# Editing a minibinder against a DUF397 domain-containing protein

The starting design is a helical minibinder of 68 residues that lays its first two helices against a DUF397 domain-containing protein from Pseudonocardiaceae. All structures and binding outcomes here are computed predictions, and none has been tested by experiment.

Target sequence: MKTAASSPKPTTGWFKSSFSNPSQACVEIRFEDGLVQVRDSKDRGEGPVIDVPGREWQTVLAEVAGLVPGGTNRAIRIVLHADGGAEFQPLPARSLALSYTAAEWDAFVAGVRAGEFDLPHSARPAA

Starting binder sequence: QYYTLAERERRLQEIFLELLPRVSDEFRDDFLRLYLQAVRAAEKLPSEEMEEYFRERKRQFEEFVRNQ

Structure prediction before any mutation:
């Protein structure tokens, strides 16, 4: 049984699921001043970045985990493929997509279900 | 009555989706946090407690909607 310690994540860096293979491309996430940024590690920051408003992030996570129907979040269109892969497309969609293999997606979902990508309370805008 | 994890999730999702349209955009993230906490907590309960748990969560979610 794997146990993830509840440690603060670096506030300035990109991170990925602890379930990801270190040698493979993956979903990378960064928390940035009221936004959550999503990218594909394959591009090393040279490719597209999708910005998700922090207020939508918990809905995105619930949708990734299969706990709400597709289309419930208002920030990212999530397209699930029959082979187990997925795409992220920002809303409103243009021609941008982040594509992930089944292995990359499974690792991300496992991290989401483990709570690894939840917004920390200290990272949320103050009310 | 025996409740698999999938059935627990399905039952909580039904409650959540019924109420979600009544939650304003401002409080939607907090409602999602409440829902996710409810799903995670449900995983550890004995099956015989689950019907009461669903009623309590529905009441909790309704109260959230009223008090937002």
């Amino acid at each position: 049984m794997k146990t993830a310690a509840s440690s603060p994540k670096p506030t300035t860096g990109w991170f990925k699921s602890s379930f990801s293979n270190p040698s493979q491309a993956c979903v990378e996430i960064r928390f940035e001043d009221g936004l959550v940024q999503v990218r594909d590690s394959k591009d090393r920051g040279e490719g597209p970045v999708i910005d998700v408003p922090g207020r939508e992030w918990q809905t995105v996570l619930a949708e990734v985990a299969g706990l709400v129907p597709g289309g419930t979040n208002r920030a990212i269109r999530i397209v699930l493929h029959a082979d187990g892969g997925a795409e992220f497309q920002p809303l409103p969609a243009r021609s941008l997509a982040l594509s992930y293999t089944a292995a990359e997606w499974d690792a991300f979902v496992a991290g989401v279900r483990a709570g690894e990508f939840d917004l920390p309370h200290s990272a949320r805008p103050a009310a | 009555q025996y409740y698999t994890l999938a059935e627990r999730e399905r039952r909580l999702q039904e409650i959540f989706l019924e109420l979600l349209p009544r939650v304003s955009d401002e409080f939607r993230d907090d409602f999602l946090r409440l829902y996710l906490q409810a799903v995670r907590a449900a995983e550890k309960l004995p099956s015989e407690e689950m019907e009461e748990y669903f009623r309590e969560r529905k009441r909790q979610f309704e109260e959230f909607v009223r008090n937002q």

The target loop containing L67, V68 and P69 meets binder residues E9, Q13, F16 and L17 from helix 1, and Y35 and V39 from helix 2. Binder D29, L32, R33 and L36 lie along the target helix bearing R55, Q58, T59 and A62. Salt bridges join binder E9 to target R113, binder D25 to target R74, binder D29 and D30 to target R124, and binder R40 to target D118.

Each candidate carries one edit to the running best, which at first is the starting design.

## L32F

Binder L32, in helix 2, rests against target Q58 and T59. The L32F variant is predicted to lower affinity sharply, and L32 stays. The candidate cannot be placed reliably on the target, so its contacts are unknown. A rigid aromatic ring may be too bulky to lie against the target helix here.

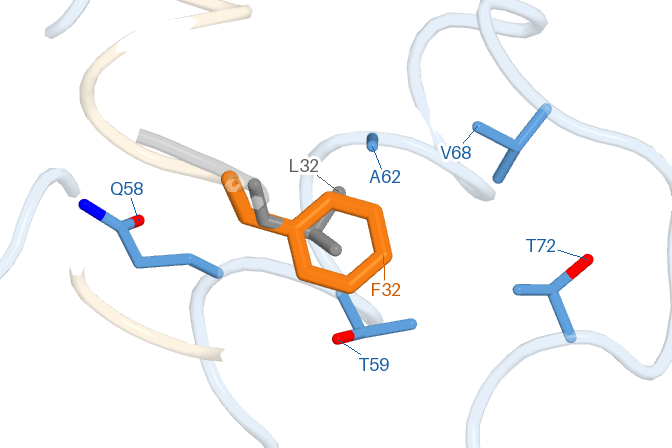
L32F beside target Q58, T59 and A62, with the old side chain in gray, the new one in orange and target residues in blue. Throughout, dashed lines are the polar contacts of just the one model drawn; the description keeps to bonds found in a majority of the models.

## S47Q

Binder S47 lies in helix 3 and makes no lasting contact with the target. The S47Q variant is modelled to bind about as tightly as the running best and is not kept. Q47 also stays clear of the target, which probably explains the result. Binder D29 gains a hydrogen bond to the backbone of target Q58, without evident benefit.

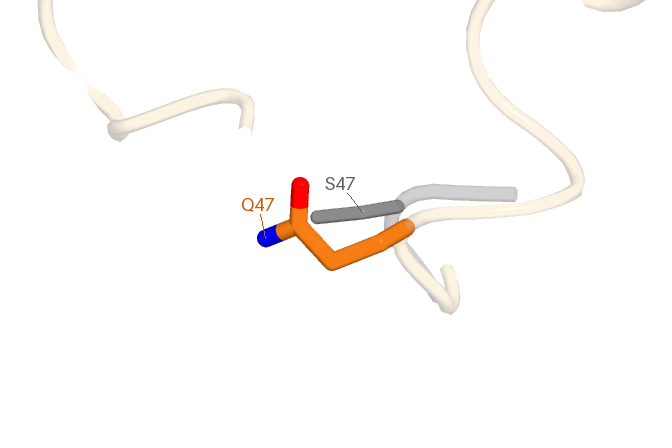
S47Q, with the old binder overlaid on the new pose and no target residue near enough to draw.

## D29N

Binder D29, in helix 2, touches target R55 and Q58 and forms a salt bridge with R124. In a word, the prediction for D29N is better, and by a wide margin. This candidate becomes the running best.

N29 gives up the salt bridge but still touches R55 and Q58, and it hydrogen-bonds to the backbone of target G54 and Q58. Binder R40 also gains contact with target R113. The likely advantage is that an amide can donate hydrogen bonds to backbone carbonyls, which a charged carboxylate of nearly the same shape cannot.

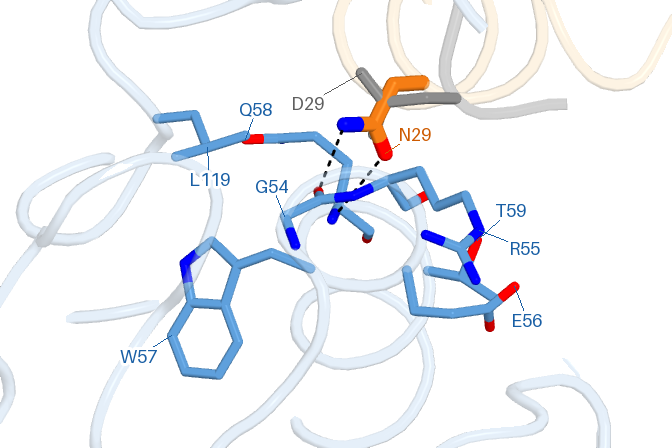
D29N with target G54, R55, Q58 and their neighbours.

## R40L

In the running best, binder R40 reaches from helix 2 to pair with target D118, hydrogen-bond to the backbone of V112 and R113, and lie against R113 and G115. Predicted binding strength for R40L is far lower than for the running best, so the edit is dropped. No dependable arrangement of the complex emerges. Leucine's side chain offers neither charge nor hydrogen bonds, and hydrophobic contact alone seems insufficient.

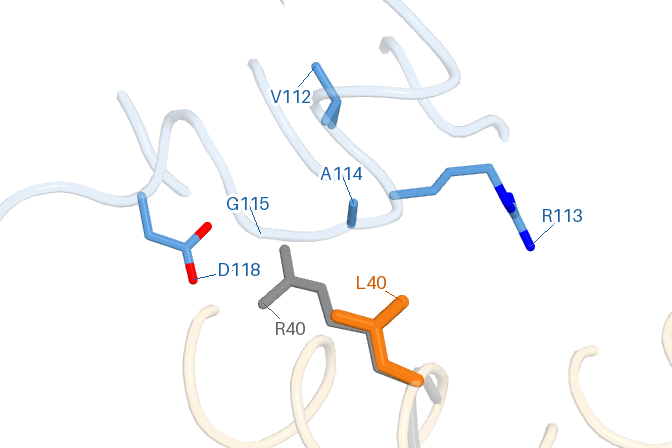
R40L overlaid on the earlier pose, near target V112, R113, G115 and D118.

## R40A

This edit trims binder R40, the partner of target D118 and the nearby backbone, to a methyl group. R40A is classed by the prediction as strongly affinity-lowering and is set aside. Its position on the target is uncertain. Alanine is unlikely to clash and suits a helix well, so the loss of arginine's interactions is the probable cause.

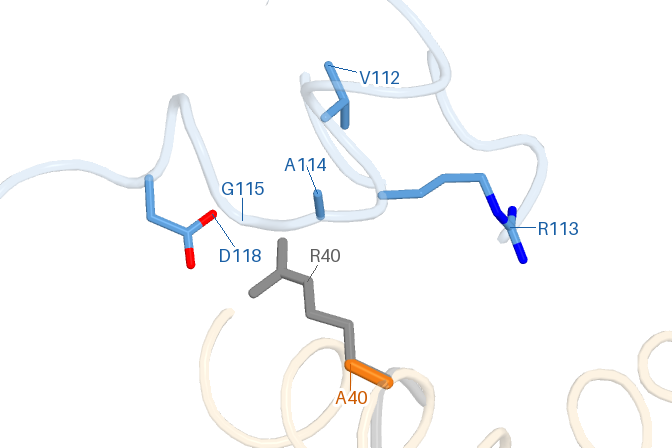
R40A superimposed on the earlier pose, beside target V112, R113 and D118.

## L36W

Binder L36, in helix 2, sits against target A62. The L36W variant is expected to bind much less tightly than the running best, and leucine stays.

W36 reaches target L61, A62, A65, L67 and V112. However, binder V39 loses contact with target L67, and binder R40 loses both its hydrogen bond to target V112 and its packing against R113. The large ring appears to make its own contacts at the expense of more useful ones nearby.

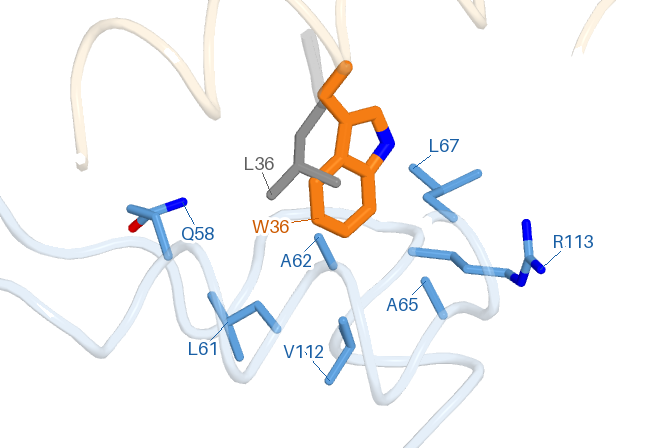
L36W among target L61, A62, A65, L67 and V112.

## E9M

Binder E9, in helix 1, touches target L67 and forms a salt bridge with R113. The computed verdict on E9M is much worse, and the edit is not adopted. M9 still meets L67 but cannot pair with R113, which suggests that the negative charge supplies much of this position's value.

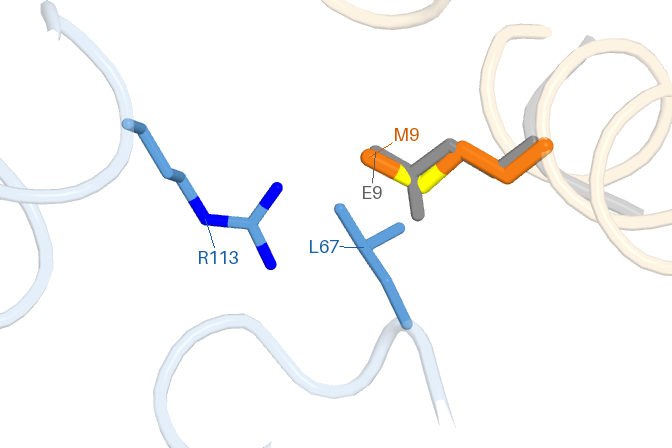
E9M with target L67 and R113.

## L36I

Here binder L36, which contacts target A62, becomes its isomer isoleucine. Modelled binding for L36I is far weaker than for the running best, which is unchanged. I36 still touches A62, so the contacts do not explain the loss. Branching next to the backbone may fit this helical site less well.

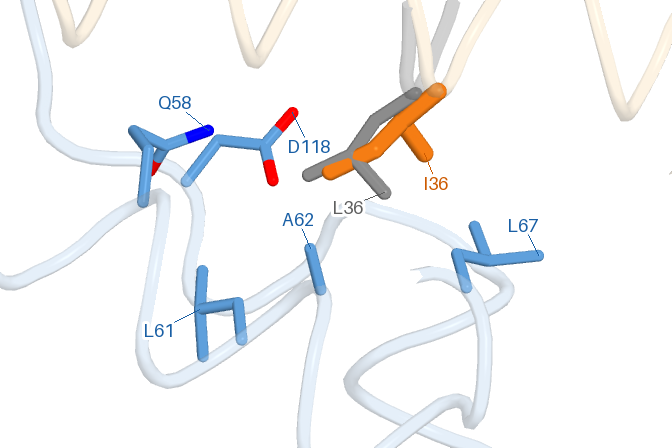
L36I near target L61, A62 and L67.

## R33L

Binder R33, in helix 2, hydrogen-bonds to the backbone of target L119 and lies near another positive charge, target R124. The R33L variant is predicted to be roughly affinity-preserving and is not carried forward. L33 rests against target D118 instead. That contact, together with relief from charge repulsion, may offset the lost hydrogen bond.

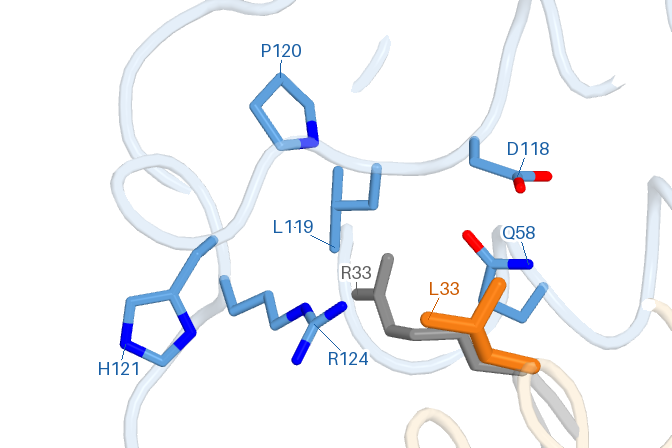
R33L beside target D118, L119, H121 and R124.

## R40D

This edit reverses the charge of binder R40, which engages target D118 and the backbone of V112 and R113. The complex with the R40D variant is predicted to be far weaker than that with the running best, and the edit is discarded. No reliable binding geometry is found. Aspartate cannot donate arginine's hydrogen bonds and would probably repel D118.

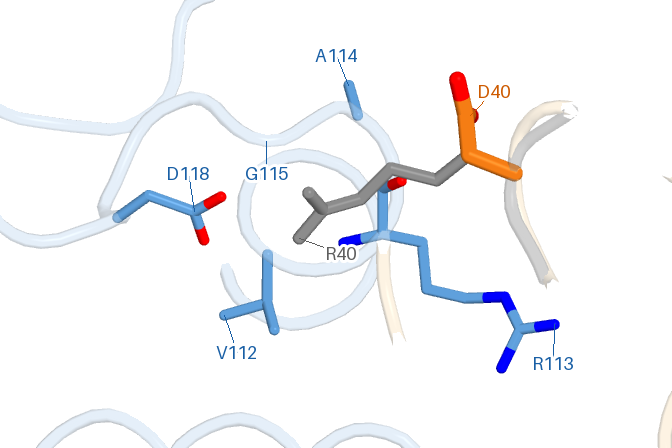
R40D placed on the earlier pose, with target V112, R113, G115 and D118.

## Y35W

Binder Y35, in helix 2, lies against target L67 and hydrogen-bonds to its backbone. Put briefly, Y35W is predicted to be much worse, so tyrosine remains. The modelled complex is too uncertain to assign new contacts. Tryptophan is larger and carries its hydrogen-bond donor in a different place, so it may be unable to meet the loop as tyrosine does.

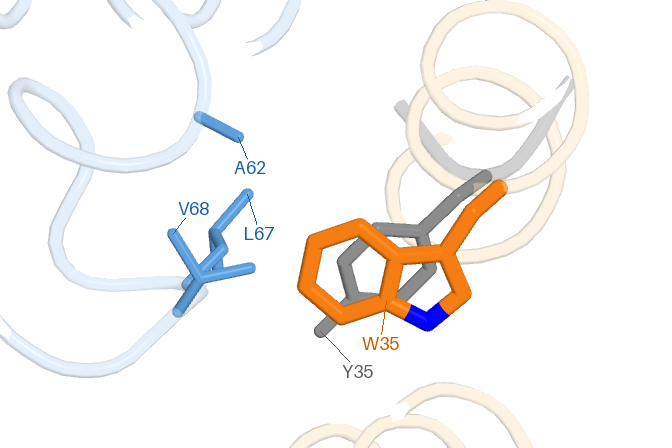
Y35W near target A62, L67 and V68.

## R40N

A neutral amide replaces binder R40, which bonds to target D118 and to the backbone at V112 and R113. Computed binding strength for R40N falls far below that of the running best, and R40 is retained. The candidate has no well-defined placement. Asparagine can donate hydrogen bonds, but it lacks the positive charge and is probably too short to reach the same partners.

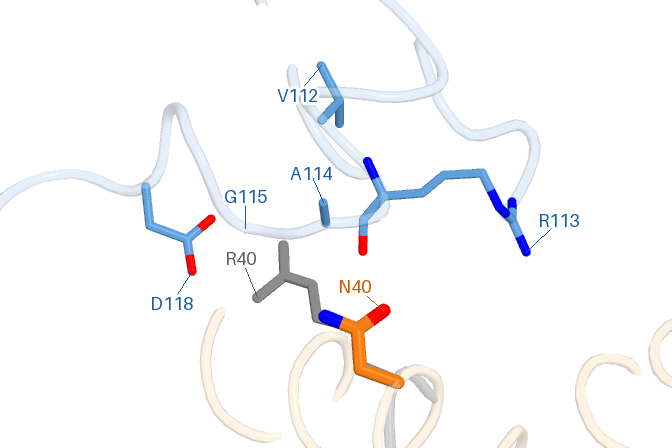
R40N overlaid on the earlier pose, alongside target V112, R113 and D118.

## N29W

Binder N29 touches target R55 and Q58 and hydrogen-bonds to the backbone of G54 and Q58. The N29W variant is modelled as strongly affinity-lowering and is not kept. W29 retains only a contact with Q58. Loss of the backbone bonds is the likely cause, consistent with the earlier preference for asparagine over aspartate.

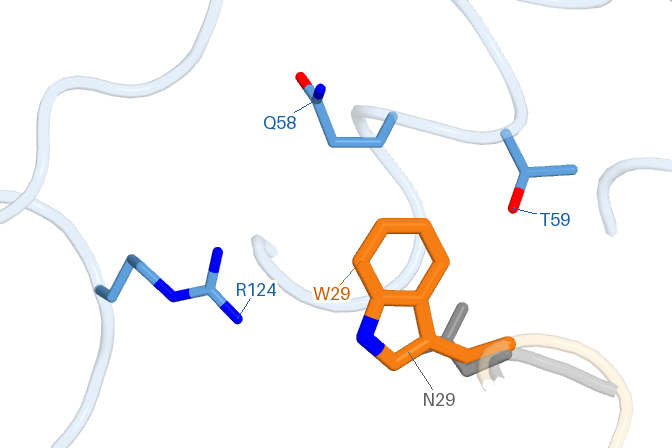
N29W near target Q58, T59 and R124, with the old binder overlaid on the new pose.

## Y35H

This edit puts a smaller ring in place of binder Y35, which contacts target L67 and bonds to its backbone. The Y35H variant is expected to bind far less tightly than the running best and is dropped. It cannot be positioned with confidence. Since both a larger and a smaller ring fare poorly, the site probably depends on tyrosine's particular shape and the reach of its hydroxyl.

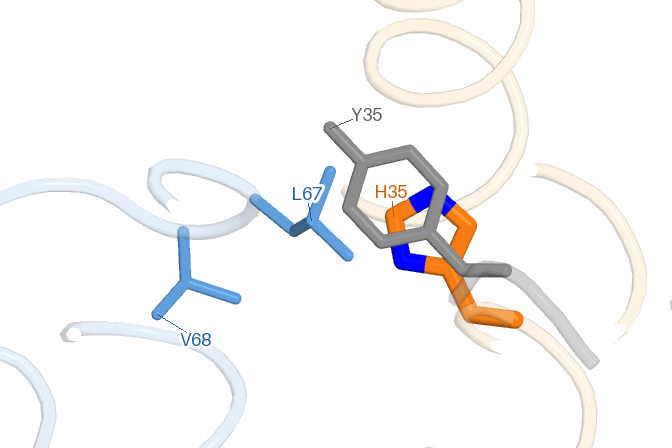
Y35H beside target L67 and V68.

## E9N

Binder E9, which touches target L67 and pairs with R113, becomes a shorter, neutral residue. In a word, the prediction for E9N is worse, and the running best stands. N9 keeps the L67 contact without the salt bridge. The penalty is smaller than with methionine, but polarity alone does not seem to replace the charge.

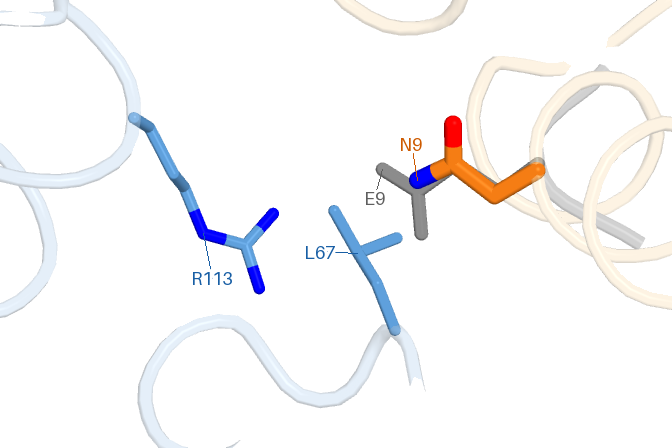
E9N alongside target L67 and R113.

## E26Q

Binder E26, near the start of helix 2, has no persistent partner on the target. Predicted binding strength for E26Q is about level with the running best, and the edit is not taken up. Q26 touches A127, the last residue of the target chain. Chain ends are often mobile, which may be why this contact adds little.

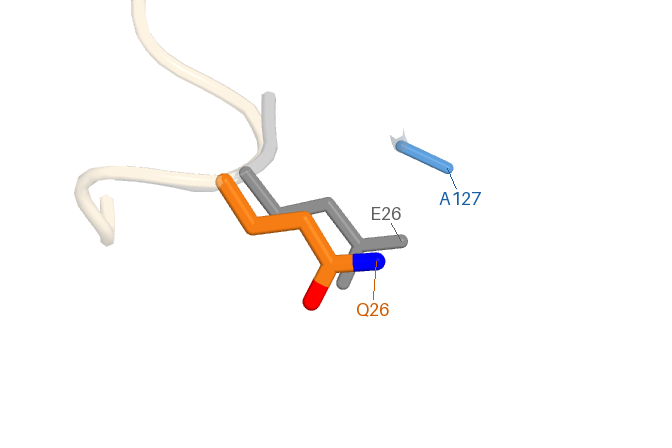
E26Q with target A127.

## R40E

Glutamate replaces binder R40 opposite its target partners V112, R113, G115 and D118. The R40E variant is computed to lower affinity greatly, so arginine stays. No trustworthy pose results. Glutamate reaches farther than aspartate, but it presumably has the same difficulties: no side-chain donor for the backbone, and a negative charge facing D118.

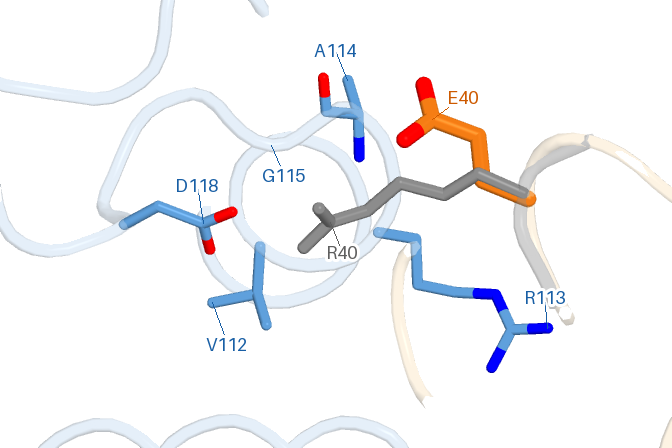
R40E superimposed on the earlier pose, near target V112, R113, G115 and D118.

## R33F

An aromatic ring replaces binder R33, which bonds to the backbone of target L119 and sits close to R124. The R33F variant is predicted to bind about as tightly as the running best and is not adopted. F33 lies against target D118 and R124, while binder R40 loses its packing against target R113. As with leucine, gains and losses appear to cancel.

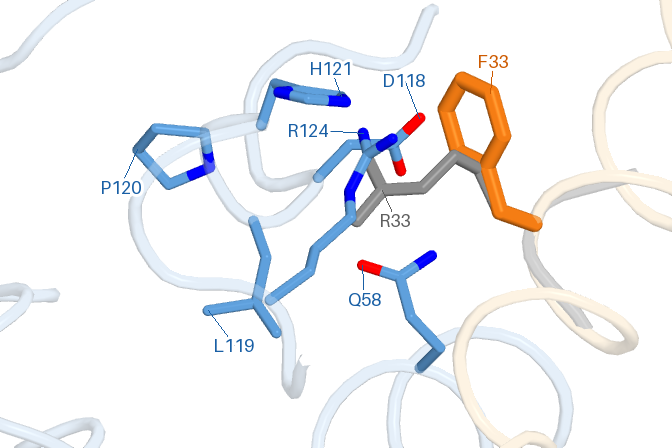
R33F among target D118, L119, H121 and R124.

## E9D

This edit shortens binder E9, the neighbour of target L67 and salt-bridge partner of R113, by one methylene group. The one-word prediction for E9D is better, and the candidate becomes the running best.

D9 keeps both interactions, so the contacts alone do not explain the gain. A shorter acid may give up less freedom of motion when it pairs with R113. Asparagine is similar in size but fares worse than glutamate, which suggests that shortening helps only when the charge is kept.

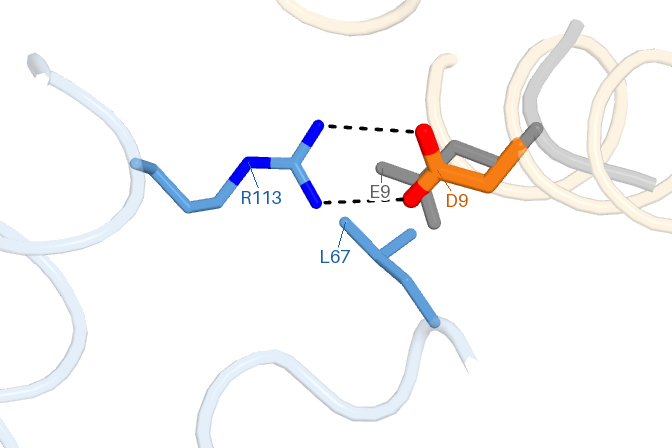
E9D beside target L67 and R113.

## The design with D29N and E9D

The best design overall carries D29N and E9D. It is predicted to bind far better than the starting design, and its interface is modelled with confidence.

Final binder sequence: QYYTLAERDRRLQEIFLELLPRVSDEFRNDFLRLYLQAVRAAEKLPSEEMEEYFRERKRQFEEFVRNQ

Helices 1 and 2 still form the binding surface. Target R113 now meets binder L5, D9, R40 and E43, forming salt bridges with D9 and E43.

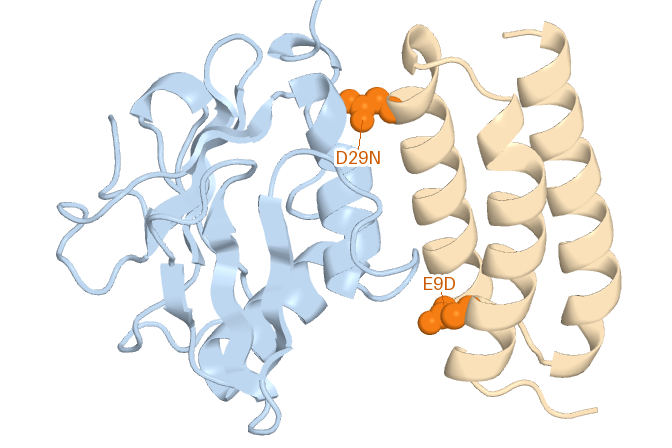
The final complex, with the target in pale blue, the binder in pale orange and the side chains from D29N and E9D as orange spheres.

## What this target wants from a binder

The predictions favor side chains that hydrogen-bond to the target's backbone. Binder position 29 does best with asparagine, facing target G54 and Q58, and position 35 with tyrosine, facing target L67. Position 40 favors arginine, which reaches the backbone of target V112 and R113 while pairing with D118. Position 9 favors an acid opposite target R113, with aspartate ahead of glutamate. Against the target helix, leucine is preferred at binder positions 32 and 36.

The predictions argue against replacing binder R40, removing the charge at position 9, swapping the ring at 35, or placing large aromatics at 29, 32 or 36. Even isoleucine is poorly tolerated at 36. Binder positions 26, 33 and 47 accept the edits tried with little predicted change, so they appear to offer more freedom. Throughout, the predictions favor a close match of shape, charge and hydrogen bonding over simply touching more of the target.